Scientist: What does the binder, an antibody Fv, cover on this target, a response regulator receiver domain from Terriglobia?

Colleague: A mostly greasy surface of helix faces and a strand edge, rich in alanine and valine. Lysines and arginines fringe it, with proline-bearing loops and an acidic residue near the chain's end.

Scientist: These are the sequences, with positions counted straight along each chain.
Target: MAKLLLAEDDEFSRDMLVRRLERSGYETLAAPDGREAWRLARLHRPDLILMDLDMPVMDGRTAIRKLKSDPLTSPIPIIVLTAHTSVEDVAGAVGAGCQAYEAKPIVFRRLLERIEGLLQAVRPE
Starting design, heavy then light chain: VH: QVQLVQSGAEVKKPGSSVKVSCKASGYNIRYHQMHWVRQAPGQGLEWMGVILPFINIGDYNQRFKGRVTITADESTSTAYMELSSLRSEDTAVYYCARTGIRIPAMNYWGQGTLVTVSS VL: DIVMTQTPLSLSVTPGQPASISCRSSRSLDEDEVPDSLHWYLQKPGQSPQLLIYKVSNRFIGVPDRFSGSGSGTDFTLKISRVEAEDVGVYYCSQYLPSSYTFGQGTKLEIK

Colleague: Structures and outcomes alike are computed here, not measured, so real binding remains unknown.

Scientist: The first step pairs H:R98->I with H:R102->K. R98 only grazes target E125. R102 packs against P75, V122 and E125, its side chain H-bonds to V122's backbone, and its own backbone H-bonds to E125. How does the variant rank against the working design?

Colleague: Far below it, by prediction, so the working design stays. The model finds no reliable placement, so there are no new contacts to read. Losing a positive charge near acidic E125 may hurt, but the pair can't be separated here.

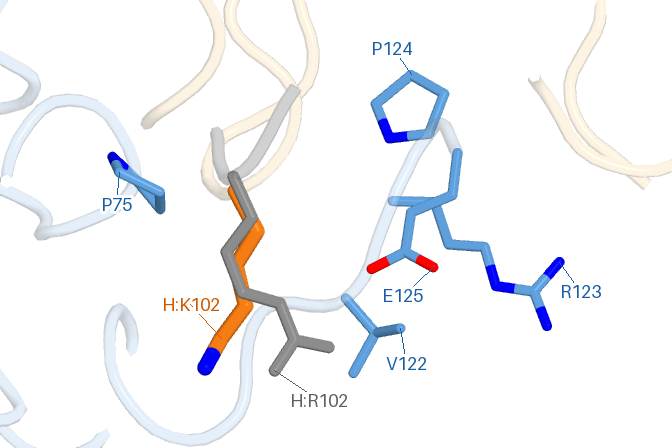
H:R102->K beside target P75, V122 and E125, with the old side chain gray, the new one orange and the target's residues blue. Dashes in these pictures mark polar contacts in a single prediction; the text counts only contacts that most of the models share.

Scientist: Next is L:S37->E. S37 packs on target S69 and shares a backbone-to-backbone H-bond with it. Does the mutation bind more tightly?

Colleague: No, less tightly, the model predicts, and it is dropped. E37 merely brushes K68, S69 and S74. H:Q33's H-bond to C98's backbone and L:K55's packing on P71 also go. Any attraction between E37 and K68 seemingly doesn't repay those losses.

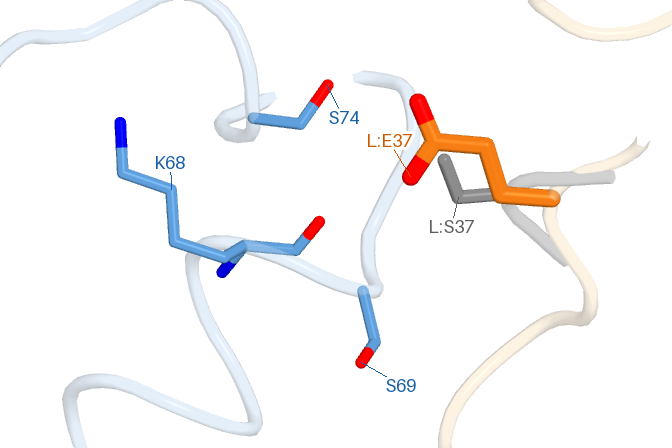
L:S37->E near target K68, S69 and S74.

Scientist: Now H:F54->Q. F54 packs on target A100 and R114. Could Q give a tighter hold?

Colleague: Yes, a tighter hold is predicted, and Q54 joins the working design. It keeps both contacts and adds a side-chain H-bond to Y101's backbone, while H:L52 trades C98 for A100. The likely gain is a polar partner for exposed backbone, which phenylalanine can't offer.

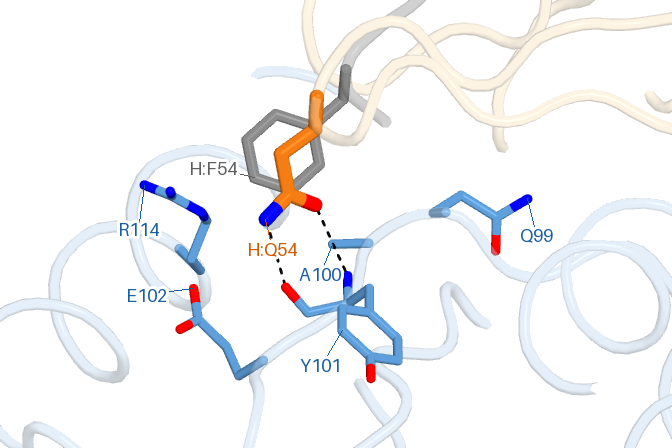
H:F54->Q near target A100, Y101 and R114.

Scientist: From there, H:Q54->V comes with H:I55->L. Q54 has the contacts you just gave, and I55 packs on target Y101. Could this pair weaken the interaction?

Colleague: Yes, severely, according to the prediction, and the working design is unchanged. The binder's position is no longer dependable. Valine's side chain can't H-bond to Y101's backbone, which may matter, though I55->L could share the blame.

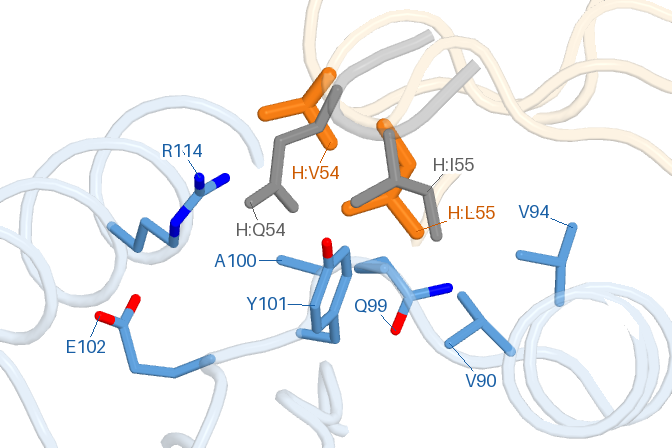
H:Q54->V and H:I55->L near target V90, A100, Y101 and R114.

Scientist: Three light-chain mutations follow: L:E31->D, L:S37->L and L:Y96->F. E31 and S37 have no lasting target contact at this point, while Y96's side chain H-bonds to A96's backbone. What happens to binding?

Colleague: The set is predicted to boost it, and all three carry forward. L37 now packs on S69; D31 and F96 hold nothing consistently. The added nonpolar surface at 37 may help, but the credit belongs to the set.

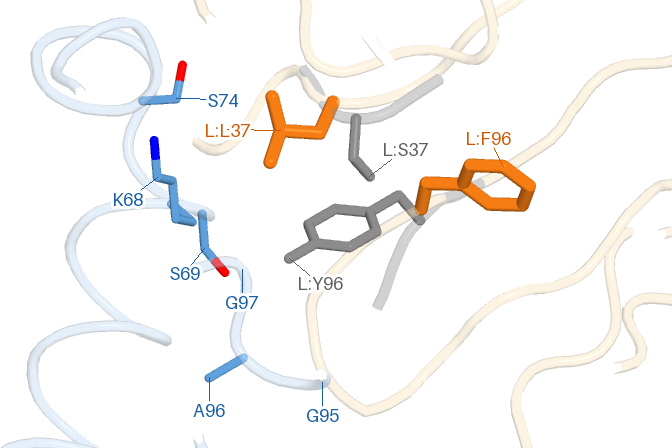
L:Y96->F and L:S37->L near target K68, S69, S74 and A96.

Scientist: H:I101->N is alone in its step. I101 packs on target P77, Q99, A121 and V122, and its backbone H-bonds to E125. Where does N rank?

Colleague: Far below the working design in the predictions, so I101 stays. N101 keeps only V122, and neighboring H:R102 loses P75 and E125, including its backbone H-bond. A polar side chain probably suits this greasy patch poorly.

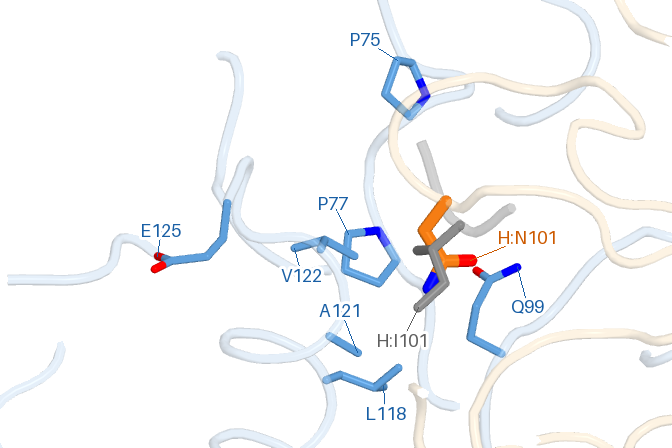
H:I101->N near target P77, Q99, A121, V122 and E125.

Scientist: The next step joins H:R30->Q, H:Q33->F and H:L52->Y. R30 sits near the like-charged target R114. Q33's side chain H-bonds to the backbones of V94 and C98 and packs on G97; L52 packs on V94, Q99 and A100. Is binding tighter?

Colleague: No, much looser by prediction, and none is kept. No trustworthy pose emerges. Phenylalanine's side chain can't replace Q33's H-bonds, a plausible cause, but three mutations are tangled together.

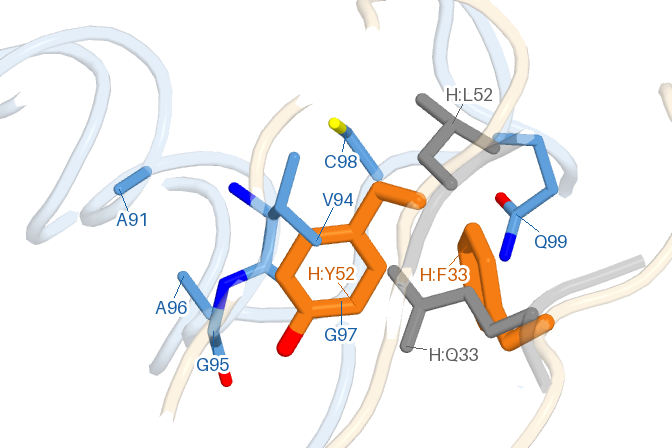
H:Q33->F and H:L52->Y near target V94, G97, C98 and Q99, with the variant laid onto the earlier design's pose.

Scientist: H:R102->K returns, now with H:H32->F. H32 just grazes target E125; R102 packs on P75, V122 and E125, with its backbone H-bond to E125. Could they tighten the hold?

Colleague: Yes, the predicted hold is tighter, and both enter the working design. F32 packs on A121 and E125, and K102 keeps every contact R102 had. H:L52 loses A100 and H:I101 loses A121. The aromatic ring may add useful cover, though the two aren't tested apart.

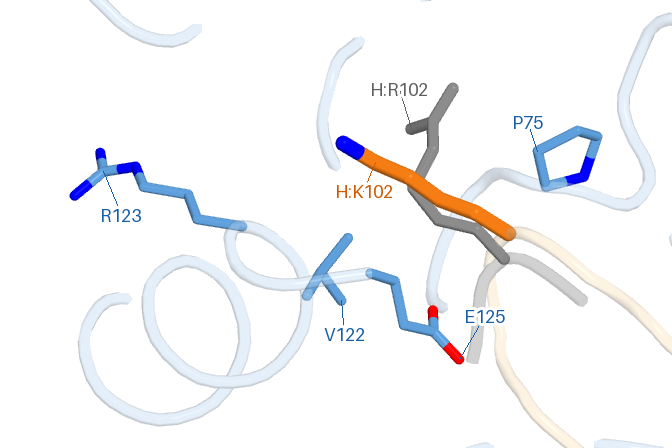
H:R102->K near target P75, V122 and E125.

Scientist: Then come H:Y31->I and H:I55->P. Y31 packs on target A100, R114, G117 and L118; I55 packs on Y101. Would they weaken binding?

Colleague: Yes, heavily, the model expects, so neither stays. I31 reaches only A121, while P55 touches V90 and Y101. H:Q54 loses its H-bond to Y101's backbone, and H:R98 its salt bridge with E125. A new salt bridge from L:D31 to K66 doesn't compensate. Losing tyrosine's broad ring could be one cause.

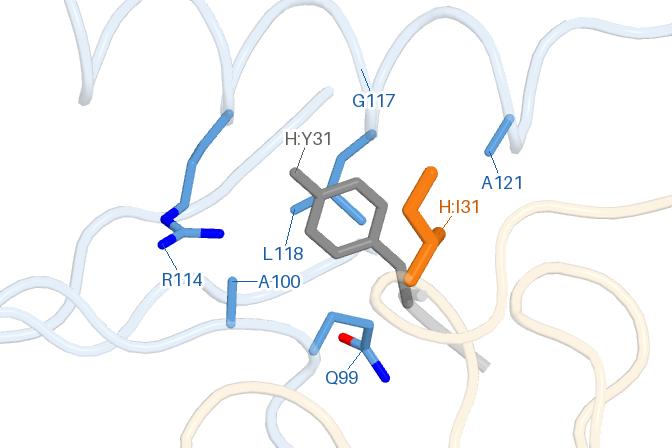
H:Y31->I near target A100, R114, G117, L118 and A121.

Scientist: L:L29->D and L:Y101->W are next. L29 has no stable target contact, and Y101 only skims G95. What is their effect?

Colleague: Binding is predicted to improve, and both are carried forward. Neither new side chain holds the target steadily. Elsewhere H:L52 regains A100 and L:F96 packs on A96, but H:K102 loses P75 and L:P98 loses R65 and A96. The contacts don't really explain the gain.

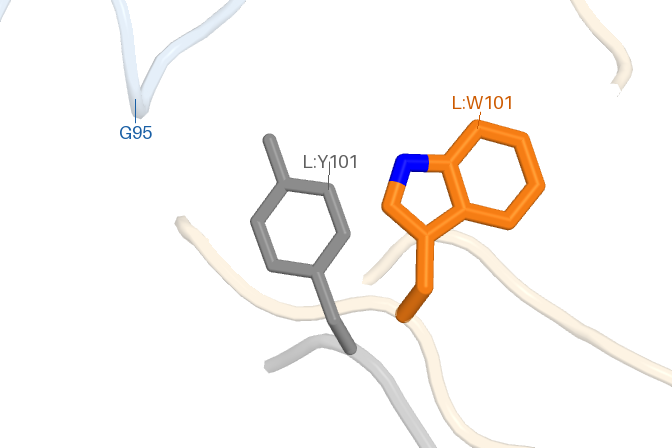
L:Y101->W near target G95.

Scientist: Now H:G100->A, H:I103->L and L:S99->T. The two heavy-chain residues lightly touch target E125, and S99 lightly touches R65, G95 and A96. How does the trio rank?

Colleague: Below the working design, by prediction, so it is set aside. None of the three makes a lasting contact. H:I101 and H:K102 both lose their backbone H-bonds to E125, and that weaker grip is the likeliest clue, without naming a culprit.

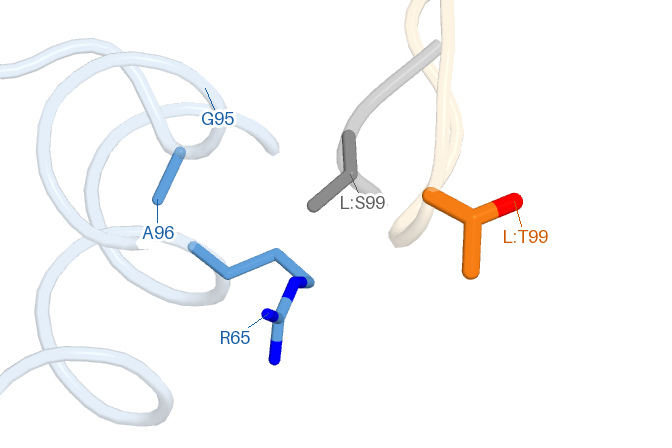
L:S99->T near target R65, G95 and A96.

Scientist: This step has H:I57->V, H:I101->L and L:D31->Y. I57 packs on target V90 and A91. I101 packs on P77, Q99 and V122, with its backbone H-bond to E125. D31 touches nothing steadily. Is the hold tighter?

Colleague: No, it is predicted to be less tight, and the working design stands. V57 keeps both partners. L101 keeps the H-bond, gains A121 and loses P77, while Y31 on the light chain finds nothing. These small shifts don't account for the drop.

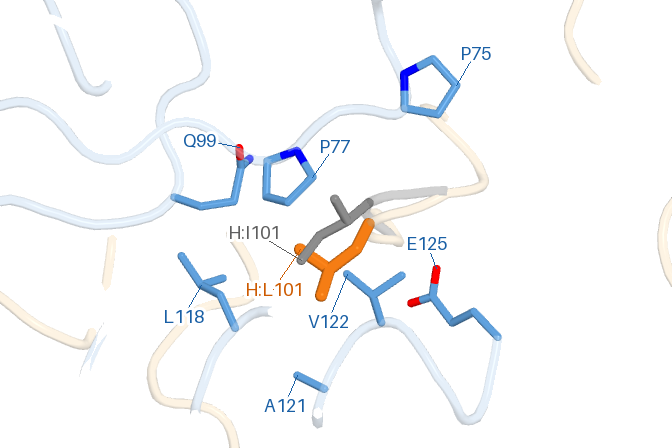
H:I101->L near target P77, Q99, A121, V122 and E125.

Scientist: What about H:Y31->H with H:I101->D? Y31 still packs on target A100, R114, G117 and L118, and I101 has the contacts just described. Could they give a firmer grip?

Colleague: No, a looser one is predicted, and both are rejected. H31 packs on G117, L118 and A121; D101 only skims its surroundings. H:R98's salt bridge and H:K102's contacts with E125 vanish. A negative charge on a greasy patch near acidic E125 is a likely problem.

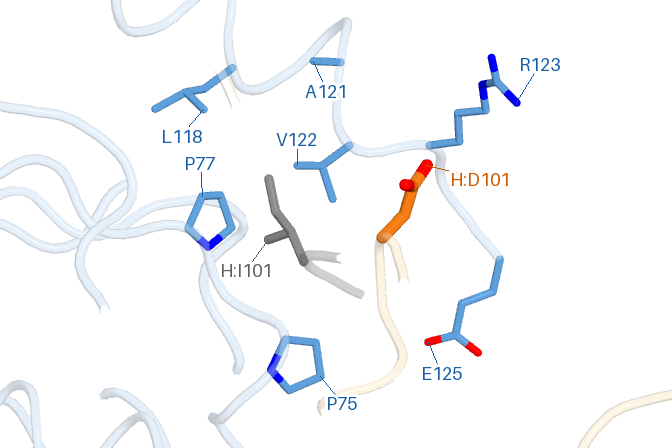
H:I101->D near target P75, A121, V122, R123 and E125.

Scientist: Another trio: H:Y31->W, H:F32->S and L:S99->M. Y31's contacts are unchanged, F32 packs on target A121, and S99 still makes only light contact. Might they weaken the interaction?

Colleague: Yes, by a large margin in the prediction, so none is adopted. W31 keeps all of Y31's partners and adds A121, but S32 has no lasting contact and M99 just brushes G92. L:D32's salt bridge with K66 and L:K55's packing on P71 disappear. Losing the ring at 32 may contribute.

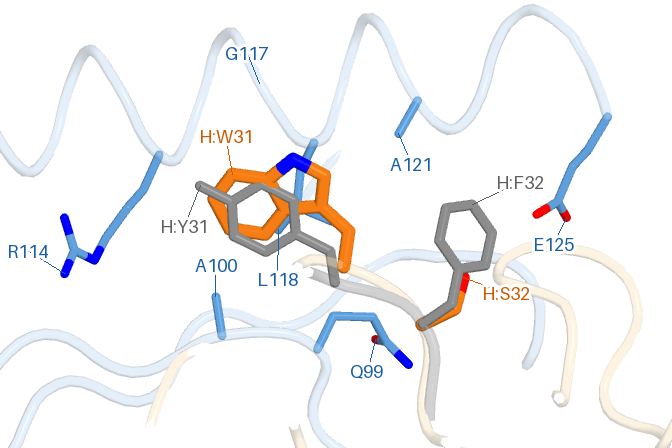
H:Y31->W and H:F32->S near target A100, R114, G117, L118 and A121.

Scientist: H:I57->V now stands alone, with I57 packing on target V90 and A91. What does it do to binding?

Colleague: It leaves predicted binding about as it was, and the working design keeps I57. V57 holds both residues and adds V94. Both side chains are nonpolar and branched, which probably explains the tolerance.

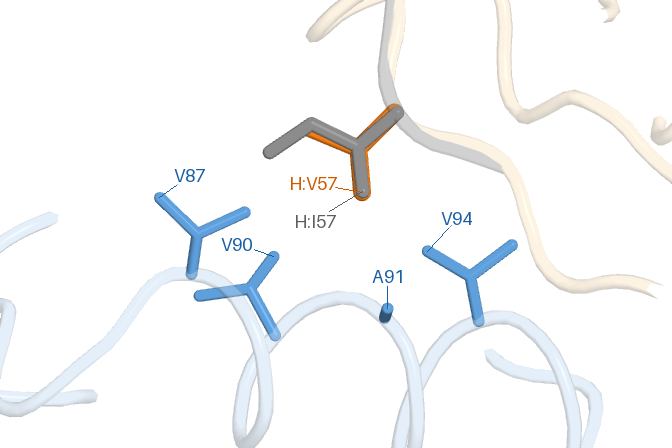
H:I57->V near target V87, V90, A91 and V94.

Scientist: H:F32->I pairs with L:L37->K. F32 packs on target A121, and L37 on S69, P71 and S74. Where does this land?

Colleague: Below the working design, the model predicts, so both are discarded. I32 has no steady contact and K37 keeps only S69. H:P104 loses S74, and L:D32 loses its salt bridge with K66. Less nonpolar cover at both sites fits the result, but their shares are unknown.

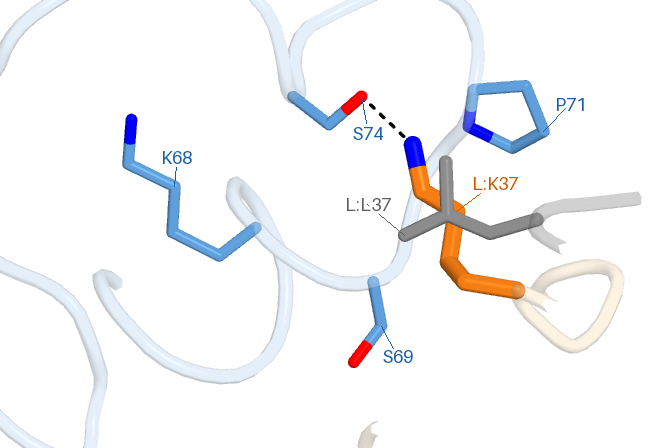
L:L37->K near target K68, S69, P71 and S74.

Scientist: And L:S99->K alone, where S99 lightly touches target R65, G95 and A96? Does it bind more tightly?

Colleague: No, just about as tightly, by prediction, and S99 remains. K99 makes no stable contact, and L:D32's salt bridge with K66 is lost. A position with so little contact probably has little to lose.

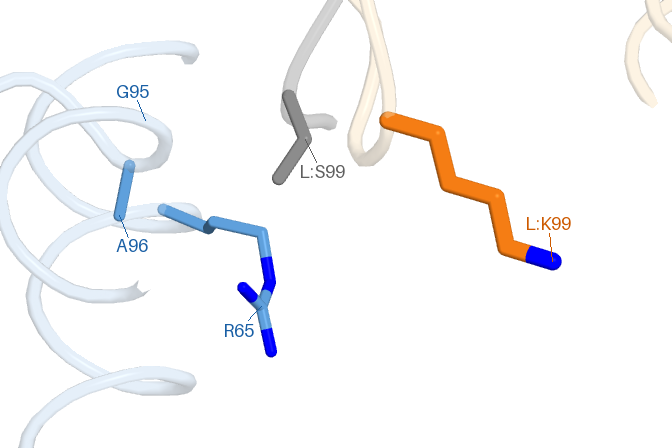
L:S99->K near target R65, G95 and A96.

Scientist: So which design is best overall?

Colleague: The one carrying H:H32->F, H:F54->Q, H:R102->K, L:L29->D, L:E31->D, L:S37->L, L:Y96->F and L:Y101->W. It is predicted to bind far better than the start.
Best design, heavy then light chain: VH: QVQLVQSGAEVKKPGSSVKVSCKASGYNIRYFQMHWVRQAPGQGLEWMGVILPQINIGDYNQRFKGRVTITADESTSTAYMELSSLRSEDTAVYYCARTGIKIPAMNYWGQGTLVTVSS VL: DIVMTQTPLSLSVTPGQPASISCRSSRSDDDDEVPDLLHWYLQKPGQSPQLLIYKVSNRFIGVPDRFSGSGSGTDFTLKISRVEAEDVGVYYCSQFLPSSWTFGQGTKLEIK

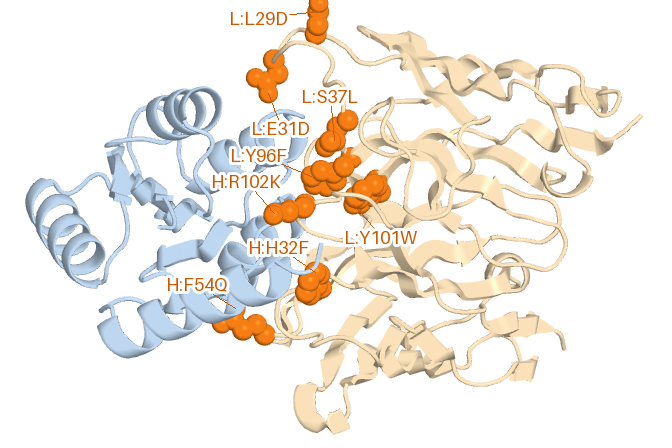
The whole final complex, target pale blue and binder pale orange, with side chains that differ from the start as orange spheres.

Scientist: What, then, does this target want from a binder?

Colleague: The predictions favor a nonpolar side chain at H:101 against P77, Q99 and V122. Isoleucine is the safest choice: asparagine alone costs a lot, while aspartate and leucine fail only in company. H:57 accepts isoleucine or valine against V90 and A91.

At H:54, glutamine suits Y101's exposed backbone and beats phenylalanine directly. At H:33, keeping glutamine for the backbones of V94 and C98 looks prudent, though its replacement was never isolated.

Aromatics at H:31 and H:32 are favored over the G117, L118 and A121 region. Tyrosine is the one to keep at 31, since isoleucine, histidine and tryptophan all appear in losing combinations, as do serine and isoleucine at 32.

Near E125, positive charge at H:98 and H:102 makes sense, and lysine serves at 102. At L:37, leucine sits in the best design; glutamate alone is worse than serine, and lysine loses in a pair. What to avoid, then, is polar or charged side chains on the greasy patches, and swaps that give up H-bonds to the target's backbone. L:99 matters less: lysine there changes little.